User: The target is a glycosyltransferase family 2 protein from Gammaproteobacteria.

Target sequence: MNNNPLVSVVIPCYNHAQFVQESIQSVIDQDYENIELIIIDDGSKDNSVEVIQEMIPACEERFKRFEFRHRPNKGLCATLNEGIGLAAGDIIGFCSSDDILHKKN

Starting minibinder: RRRLRIEFPPSDRKGGGPRYIFFVPLPDSEEARLAAAILAANLMASIDSGHALERLRQARDQAYEYLDRTDDPEEREVIEAVIDNIRALIDRLQ

Expert: Every structure and outcome here is computed, with no confirmation by experiment.

User: The first trial makes S11F and D48S in the binder. S11 has no steady target contact, and D48 sits near target D98. Should these changes go into affinity maturation?

Expert: Yes, they greatly boost predicted binding, and both carry forward. The pose shifts, and loop residue F11 rests against target V9, Q30 and I35, while S48 in the first helix makes no steady contact. Added hydrophobic packing and relief of charge repulsion may both help, but their shares cannot be separated.

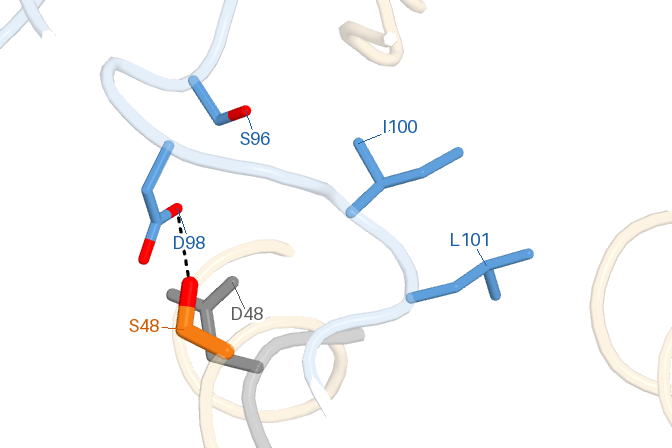
D48S is shown near target S96, D98, I100 and L101, with the old side chain gray, the new one orange and target residues blue. Dashes in these pictures mark polar contacts in a single prediction; the text follows the consensus of the predictions, so the two can differ.

User: Are F22Y and I38Y likely to strengthen binding? Strand residue F22 meets target F94 through both backbone hydrogen bonding and packing, and helix residue I38 touches target C77.

Expert: No, they are predicted to weaken it severely. No reliable pose emerges, so contacts cannot explain why, though burying a new hydroxyl or extra bulk could be costly.

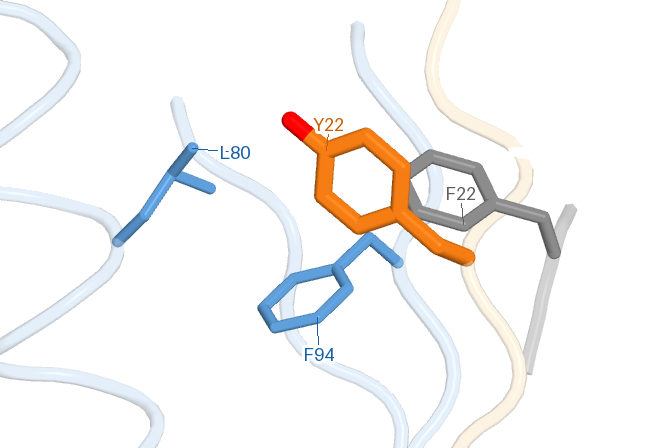
F22Y is shown beside target L80 and F94.

User: I wonder whether R33T and I47Y make a weaker binder. In the first helix, R33 lies against target I84, and I47 against target I100.

Expert: Yes, a much weaker one in the prediction, with no dependable placement. Threonine may lack arginine's reach, and tyrosine may fit poorly where isoleucine sits.

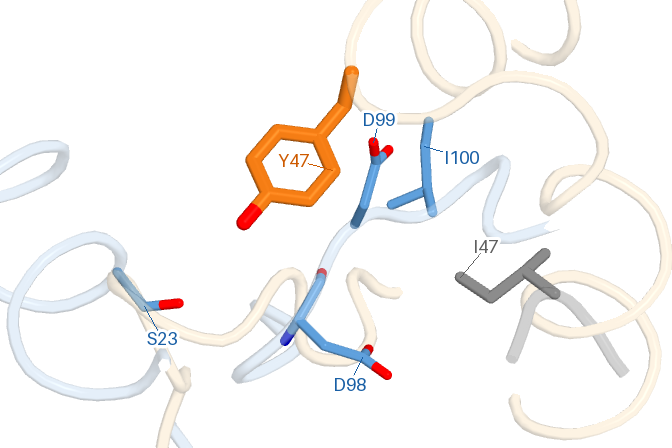
I47Y is laid onto the earlier pose near target D98, D99 and I100.

User: Loop residue L26 contacts target A87, A88 and I92, and helix residue A40 contacts target F94. With L26M and A40K, how would the binder fare against the best design so far?

Expert: Likely far worse, and its modelled position is uncertain. One plausible cause is a long, charged lysine facing an aromatic ring where only a methyl group sat.

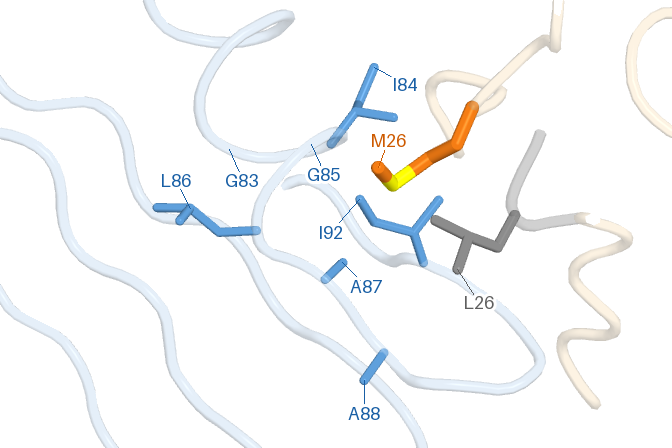
L26M is overlaid on the earlier pose beside target I84, A87, A88 and I92.

User: What is the effect of the loop changes F11T and Y20L? F11 touches target V9, Q30 and I35, and Y20 shares a backbone hydrogen bond with target S96.

Expert: Negative, and strongly so in the prediction. T11 has no steady contact, and L20 touches target I100 without the S96 bond. Losing either the aromatic packing or the backbone pairing could account for it.

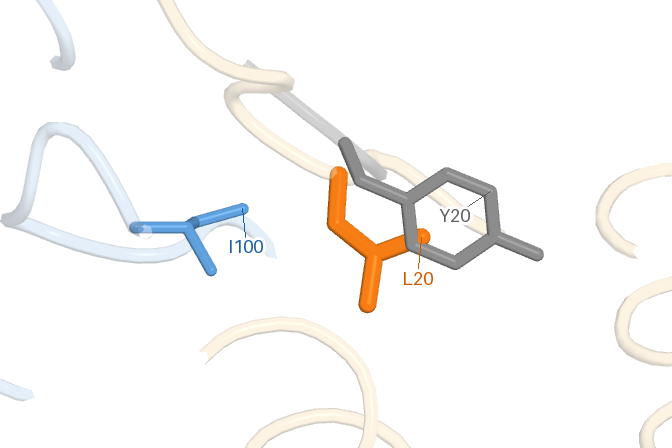
Y20L is shown next to target I100.

User: Should the helix changes A40K and S48E go forward? A40 rests on target F94, while S48 has no steady partner.

Expert: No, they badly undermine predicted binding and leave the pose unresolved. Lysine at 40 is again suspect, but glutamate also returns a negative charge to the neighborhood of target D98.

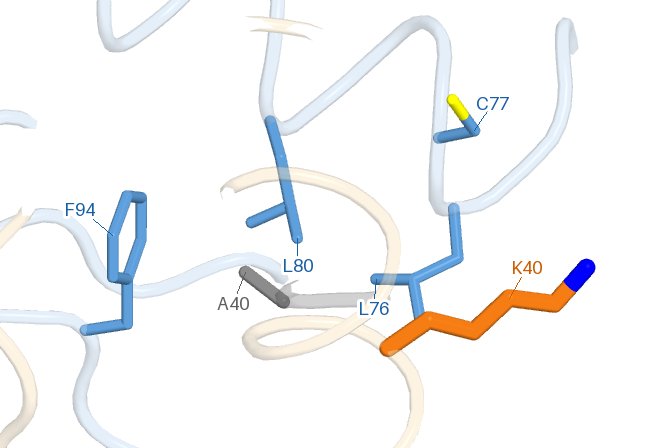
A40K is placed on the earlier pose among target L76, C77, L80 and F94.

User: Loop residue P18 touches target D99, and helix residue A37 meets target L80 and N81. Are P18L and A37S likely to strengthen binding?

Expert: No, expected binding falls sharply, with no trustworthy pose. Serine may bring a hydroxyl too near target L80, or removing proline may loosen the loop.

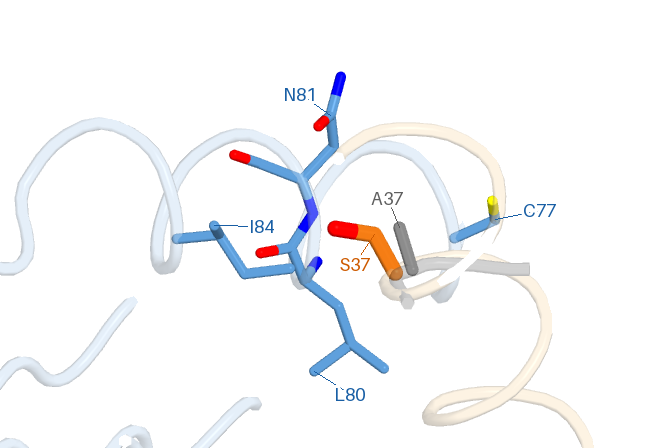
A37S is laid onto the earlier pose near target L80, N81 and I84.

User: Might F11Y and A41I make this a weaker binder? F11 lies against target V9, Q30 and I35, and A41, in the first helix, against target L76 and C77.

Expert: Yes, far weaker by prediction, and the complex is poorly defined. Branched isoleucine may hold the binder and target helices apart, and tyrosine's hydroxyl may not suit a largely nonpolar patch.

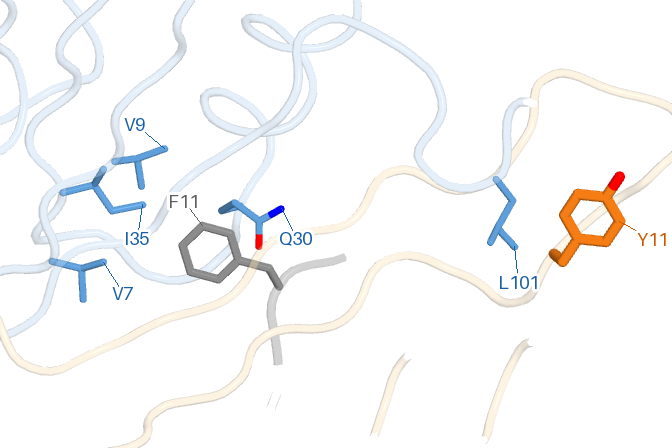
F11Y is overlaid on the earlier pose beside target V9, Q30 and I35.

User: How would the binder fare with R19A and L26F? Loop residue R19 forms a salt bridge with target E22, hydrogen-bonds to target S23 and the F19 backbone, and touches target D98. L26 meets target A87, A88 and I92.

Expert: Likely much worse than the best design so far, with no convincing modelled pose. Alanine cannot reproduce arginine's polar network, which seems a reasonable cause, although phenylalanine could also crowd position 26.

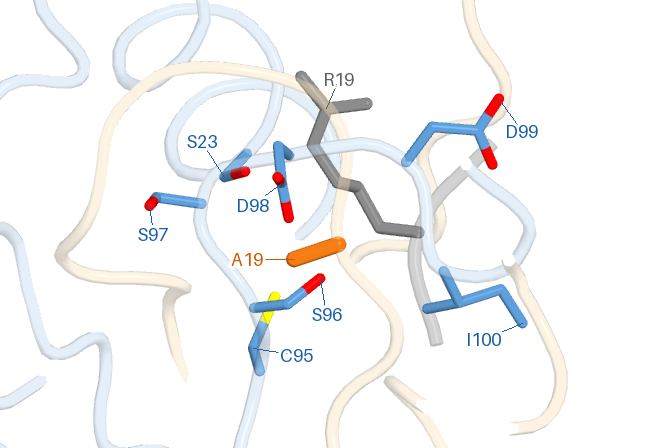
R19A is placed on the earlier pose near target S23, D98 and D99.

User: Briefly, what is the effect of I21V and L93V? Strand residue I21 covers target G93, F94 and C95, and L93, in the third helix, touches target L101.

Expert: Strongly negative, as computed. V93 still reaches target L101, but V21 keeps only target C95, and binder R19 loses its packing against target D98. The shorter side chain at 21 may leave the interface underfilled.

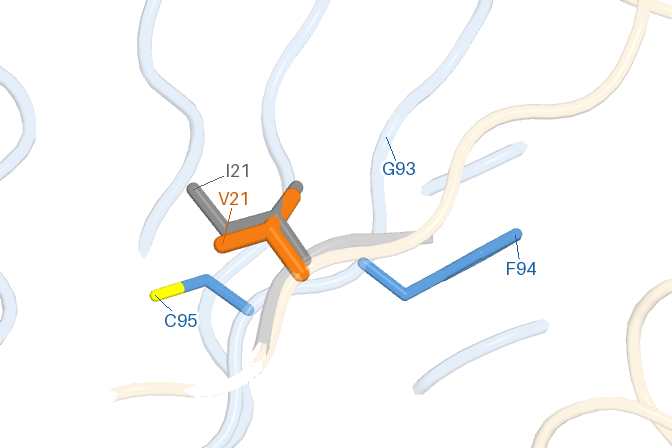
I21V is shown against target G93, F94 and C95.

User: Do the strand changes V24L and P25Y belong in affinity maturation? V24 pairs its backbone with target I92, and P25 just grazes target D90 and I92.

Expert: No, predicted binding drops steeply, and no pose is reliable. Proline may help shape the end of the strand despite its slight contact, or the larger side chains may not fit.

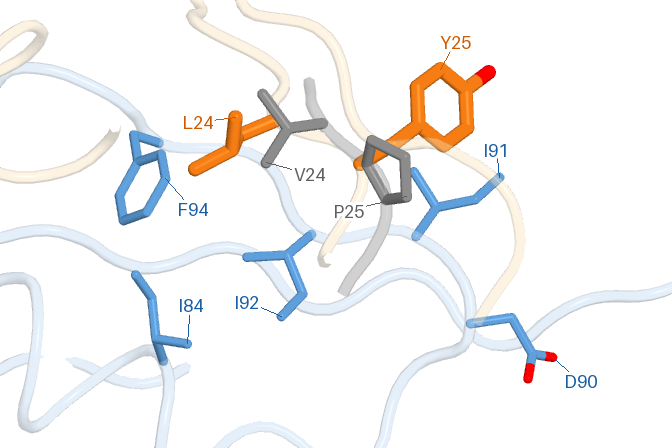
V24L and P25Y are shown near target D90, I91, I92 and F94.

User: Are R33I and A41V likely to tighten binding? R33 leans on target I84, and A41 on target L76 and C77.

Expert: No, they are expected to weaken it greatly, and the binder's placement is uncertain. Both new residues branch close to the backbone, which helices tend to disfavor, and valine adds bulk at 41.

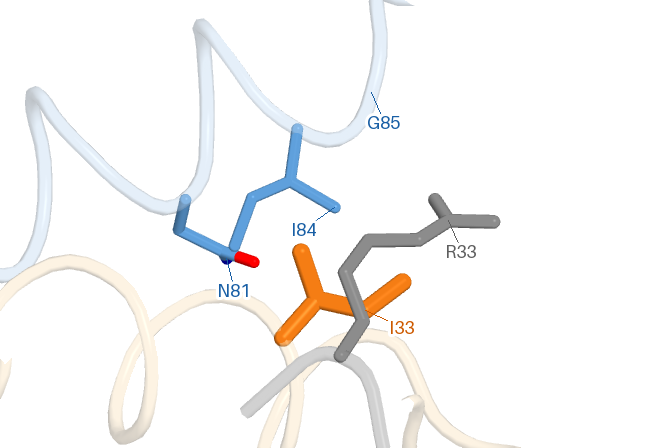
R33I is laid onto the earlier pose beside target N81, I84 and G85.

User: Can you tell me whether G15Y and A41M weaken the binder? Loop residue G15 only brushes target D29, and A41 faces target L76 and C77.

Expert: Yes, by a wide predicted margin. Y15 finds no steady partner, and M41 touches the same two residues as alanine. Binder R19 loses its hydrogen bonds to target F19 and S23 and its packing with D98, suggesting that added bulk or an altered loop disturbs the wider fit.

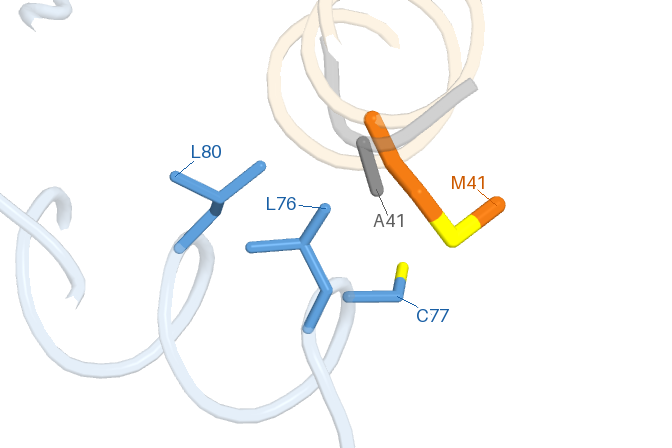
A41M is shown against target L76, C77 and L80.

User: Were the binder to carry I6V and F22W, how would it compare? Loop residue I6 touches target P5 and I91, and F22 pairs with and rests against target F94.

Expert: It is predicted to be far worse than the best design so far. V6 contacts target V7 instead, while W22 merely skims target I92 and G93. The backbone bonds to target F94 and S96 both disappear, so tryptophan may be prying the strands apart.

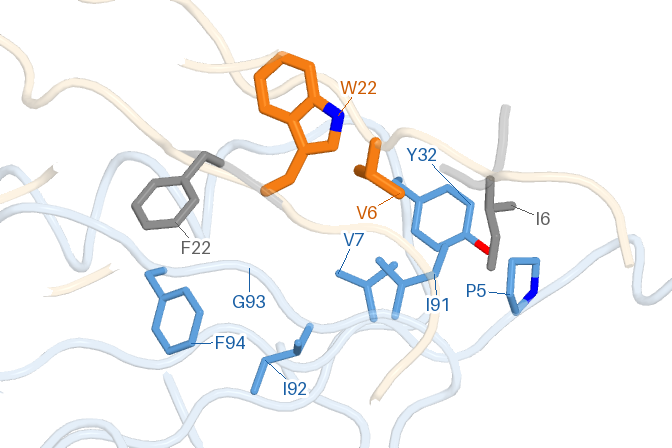
F22W and I6V are shown with target P5, V7, I91, I92, G93 and F94.

User: What do F11L and A41V do to binding? F11 contacts target V9, Q30 and I35, and A41 contacts target L76 and C77.

Expert: Harm it, severely, according to the prediction. There is no credible pose to inspect, but another loss with a larger residue at 41 adds to the suspicion that space there is tight.

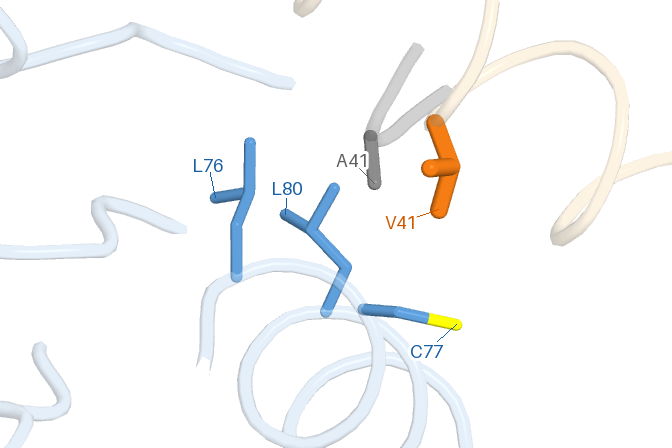
A41V is shown beside target L76, C77 and L80.

User: Should P18S and I21M go into affinity maturation? P18 rests against target D99, and I21 against target G93, F94 and C95.

Expert: Yes, they improve predicted binding, and both carry forward. S18 makes a backbone hydrogen bond with target D99, M21 contacts target C95, and binder L26 picks up target I91. Like valine earlier, methionine keeps only C95, so that contact does not explain the gain. Its flexibility or the new hydrogen bond may be responsible.

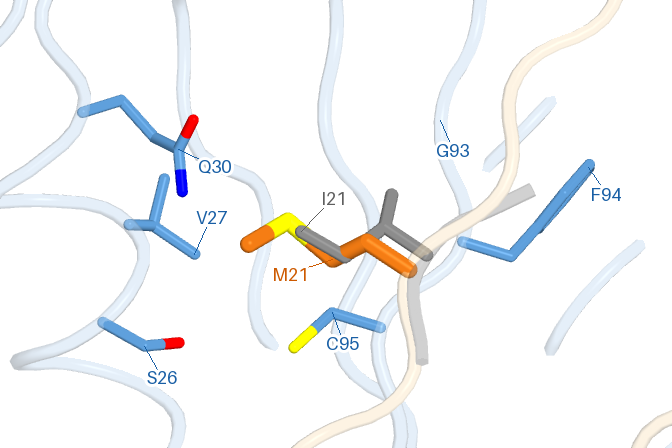
I21M is shown among target S26, V27, Q30, G93, F94 and C95.

User: Are V24I and L26A likely to strengthen binding? V24 pairs with the backbone of target I92. L26 now pairs with that of target D90 and touches target A87, G89, I91 and I92.

Expert: Yes, modelled binding improves, making this the best design so far. Both backbone bonds remain, I24 adds packing against target I92 and F94, and A26 nestles against target D90 and I92. Binder R33 also reaches target G85. A larger residue at 24 and a smaller one at 26 may together seat the strand more snugly.

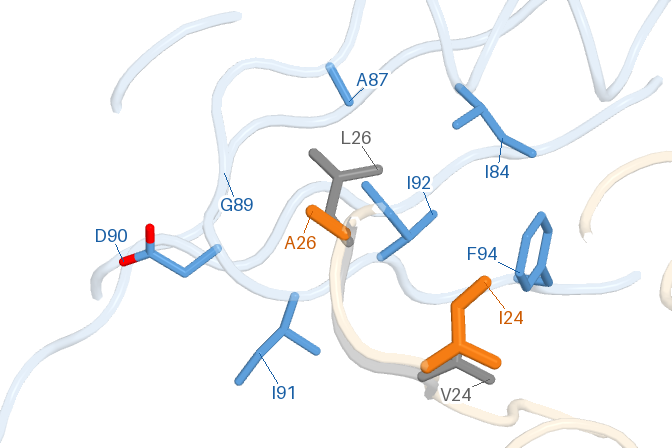
L26A and V24I are shown near target A87, D90, I92 and F94.

User: I wonder whether G15N and A41F weaken that design. G15 has no steady contact, and A41 still meets target L76 and C77.

Expert: Yes, computed binding is much weaker. N15 gains no steady contact, and F41 keeps alanine's partners. Binder I24 loses its packing with target I92, and binder R33 with target N81 and G85, as though the ring wedges the helix outward.

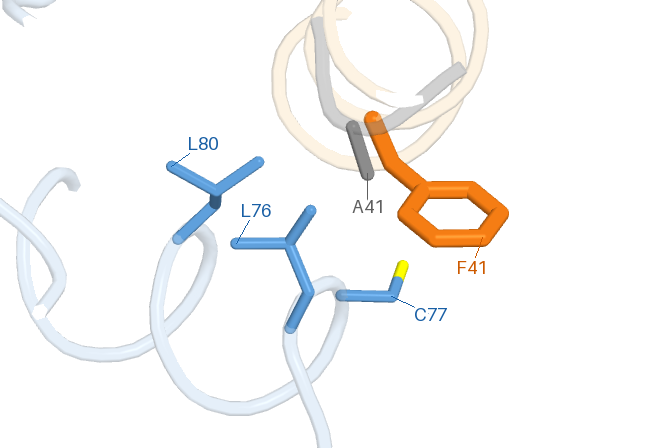
A41F is shown next to target L76, C77 and L80.

User: How would A36P and S48T fare? In the first helix, A36 lightly touches target I84, and S48 grazes target D98 and I100.

Expert: Likely far worse than the best design so far, with no settled pose in the prediction. Proline removes a backbone hydrogen bond donor and may kink the helix, though threonine could contribute too.

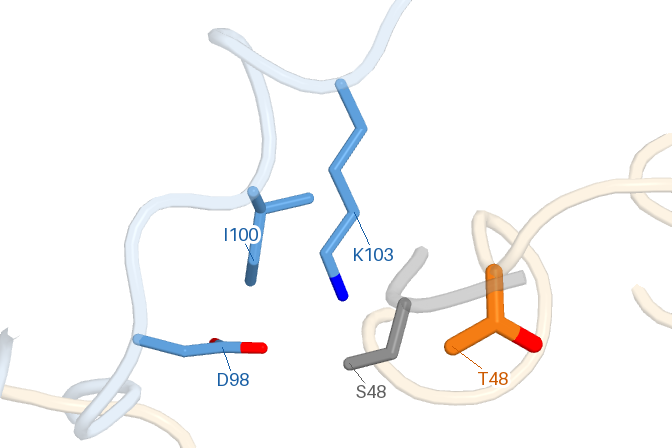
S48T is overlaid on the earlier pose near target D98, I100 and K103.

User: Which design is best overall?

Expert: The one carrying S11F, P18S, I21M, V24I, L26A and D48S. It has a confidently modelled interface and is predicted to bind far better than the start.

Final sequence: RRRLRIEFPPFDRKGGGSRYMFFIPAPDSEEARLAAAILAANLMASISSGHALERLRQARDQAYEYLDRTDDPEEREVIEAVIDNIRALIDRLQ

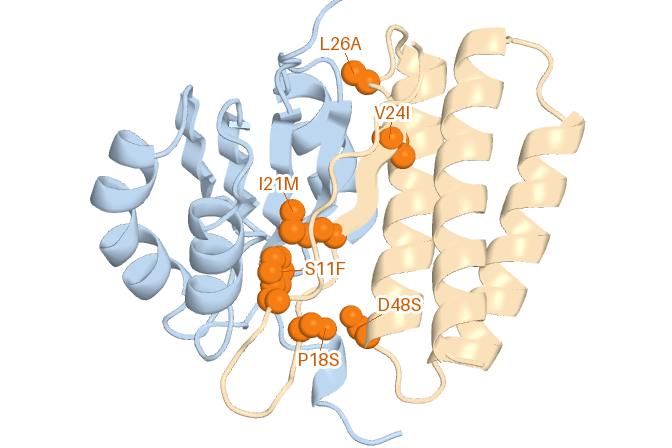
The whole final complex is shown with the target pale blue, the binder pale orange and side chains that differ from the start as orange spheres.

User: What does this target want from a binder?

Expert: The predictions favor a strand and flanking residues whose backbone at binder positions 20, 22, 24 and 26 pairs with target S96, F94, I92 and D90. Hydrophobic M21, F22, F23 and I24 pack along that seam, followed by a small A26.

They also favor a helix with alanines at 37, 40 and 41 facing target L76, C77, L80 and F94, bordered by the binder's long R33 and hydrophobic I38, M44 and I47. Near acidic target E22, D98 and D99, the preferred design has arginines at 13 and 19 and a small, neutral serine at 48.

Binder L4, I6 and F8 supply further hydrophobic packing. In the final model it is F8 that covers target Q30 and I35, so the direct role of F11 is uncertain, although every trial replacing it fares much worse.

Because the changes come in pairs, lessons about single positions remain inferences. The most consistent is to avoid enlarging A41. The predictions also argue against lysine at 40, an acid at 48, proline within the first helix, larger aromatics at 22, and removing R19 or R33.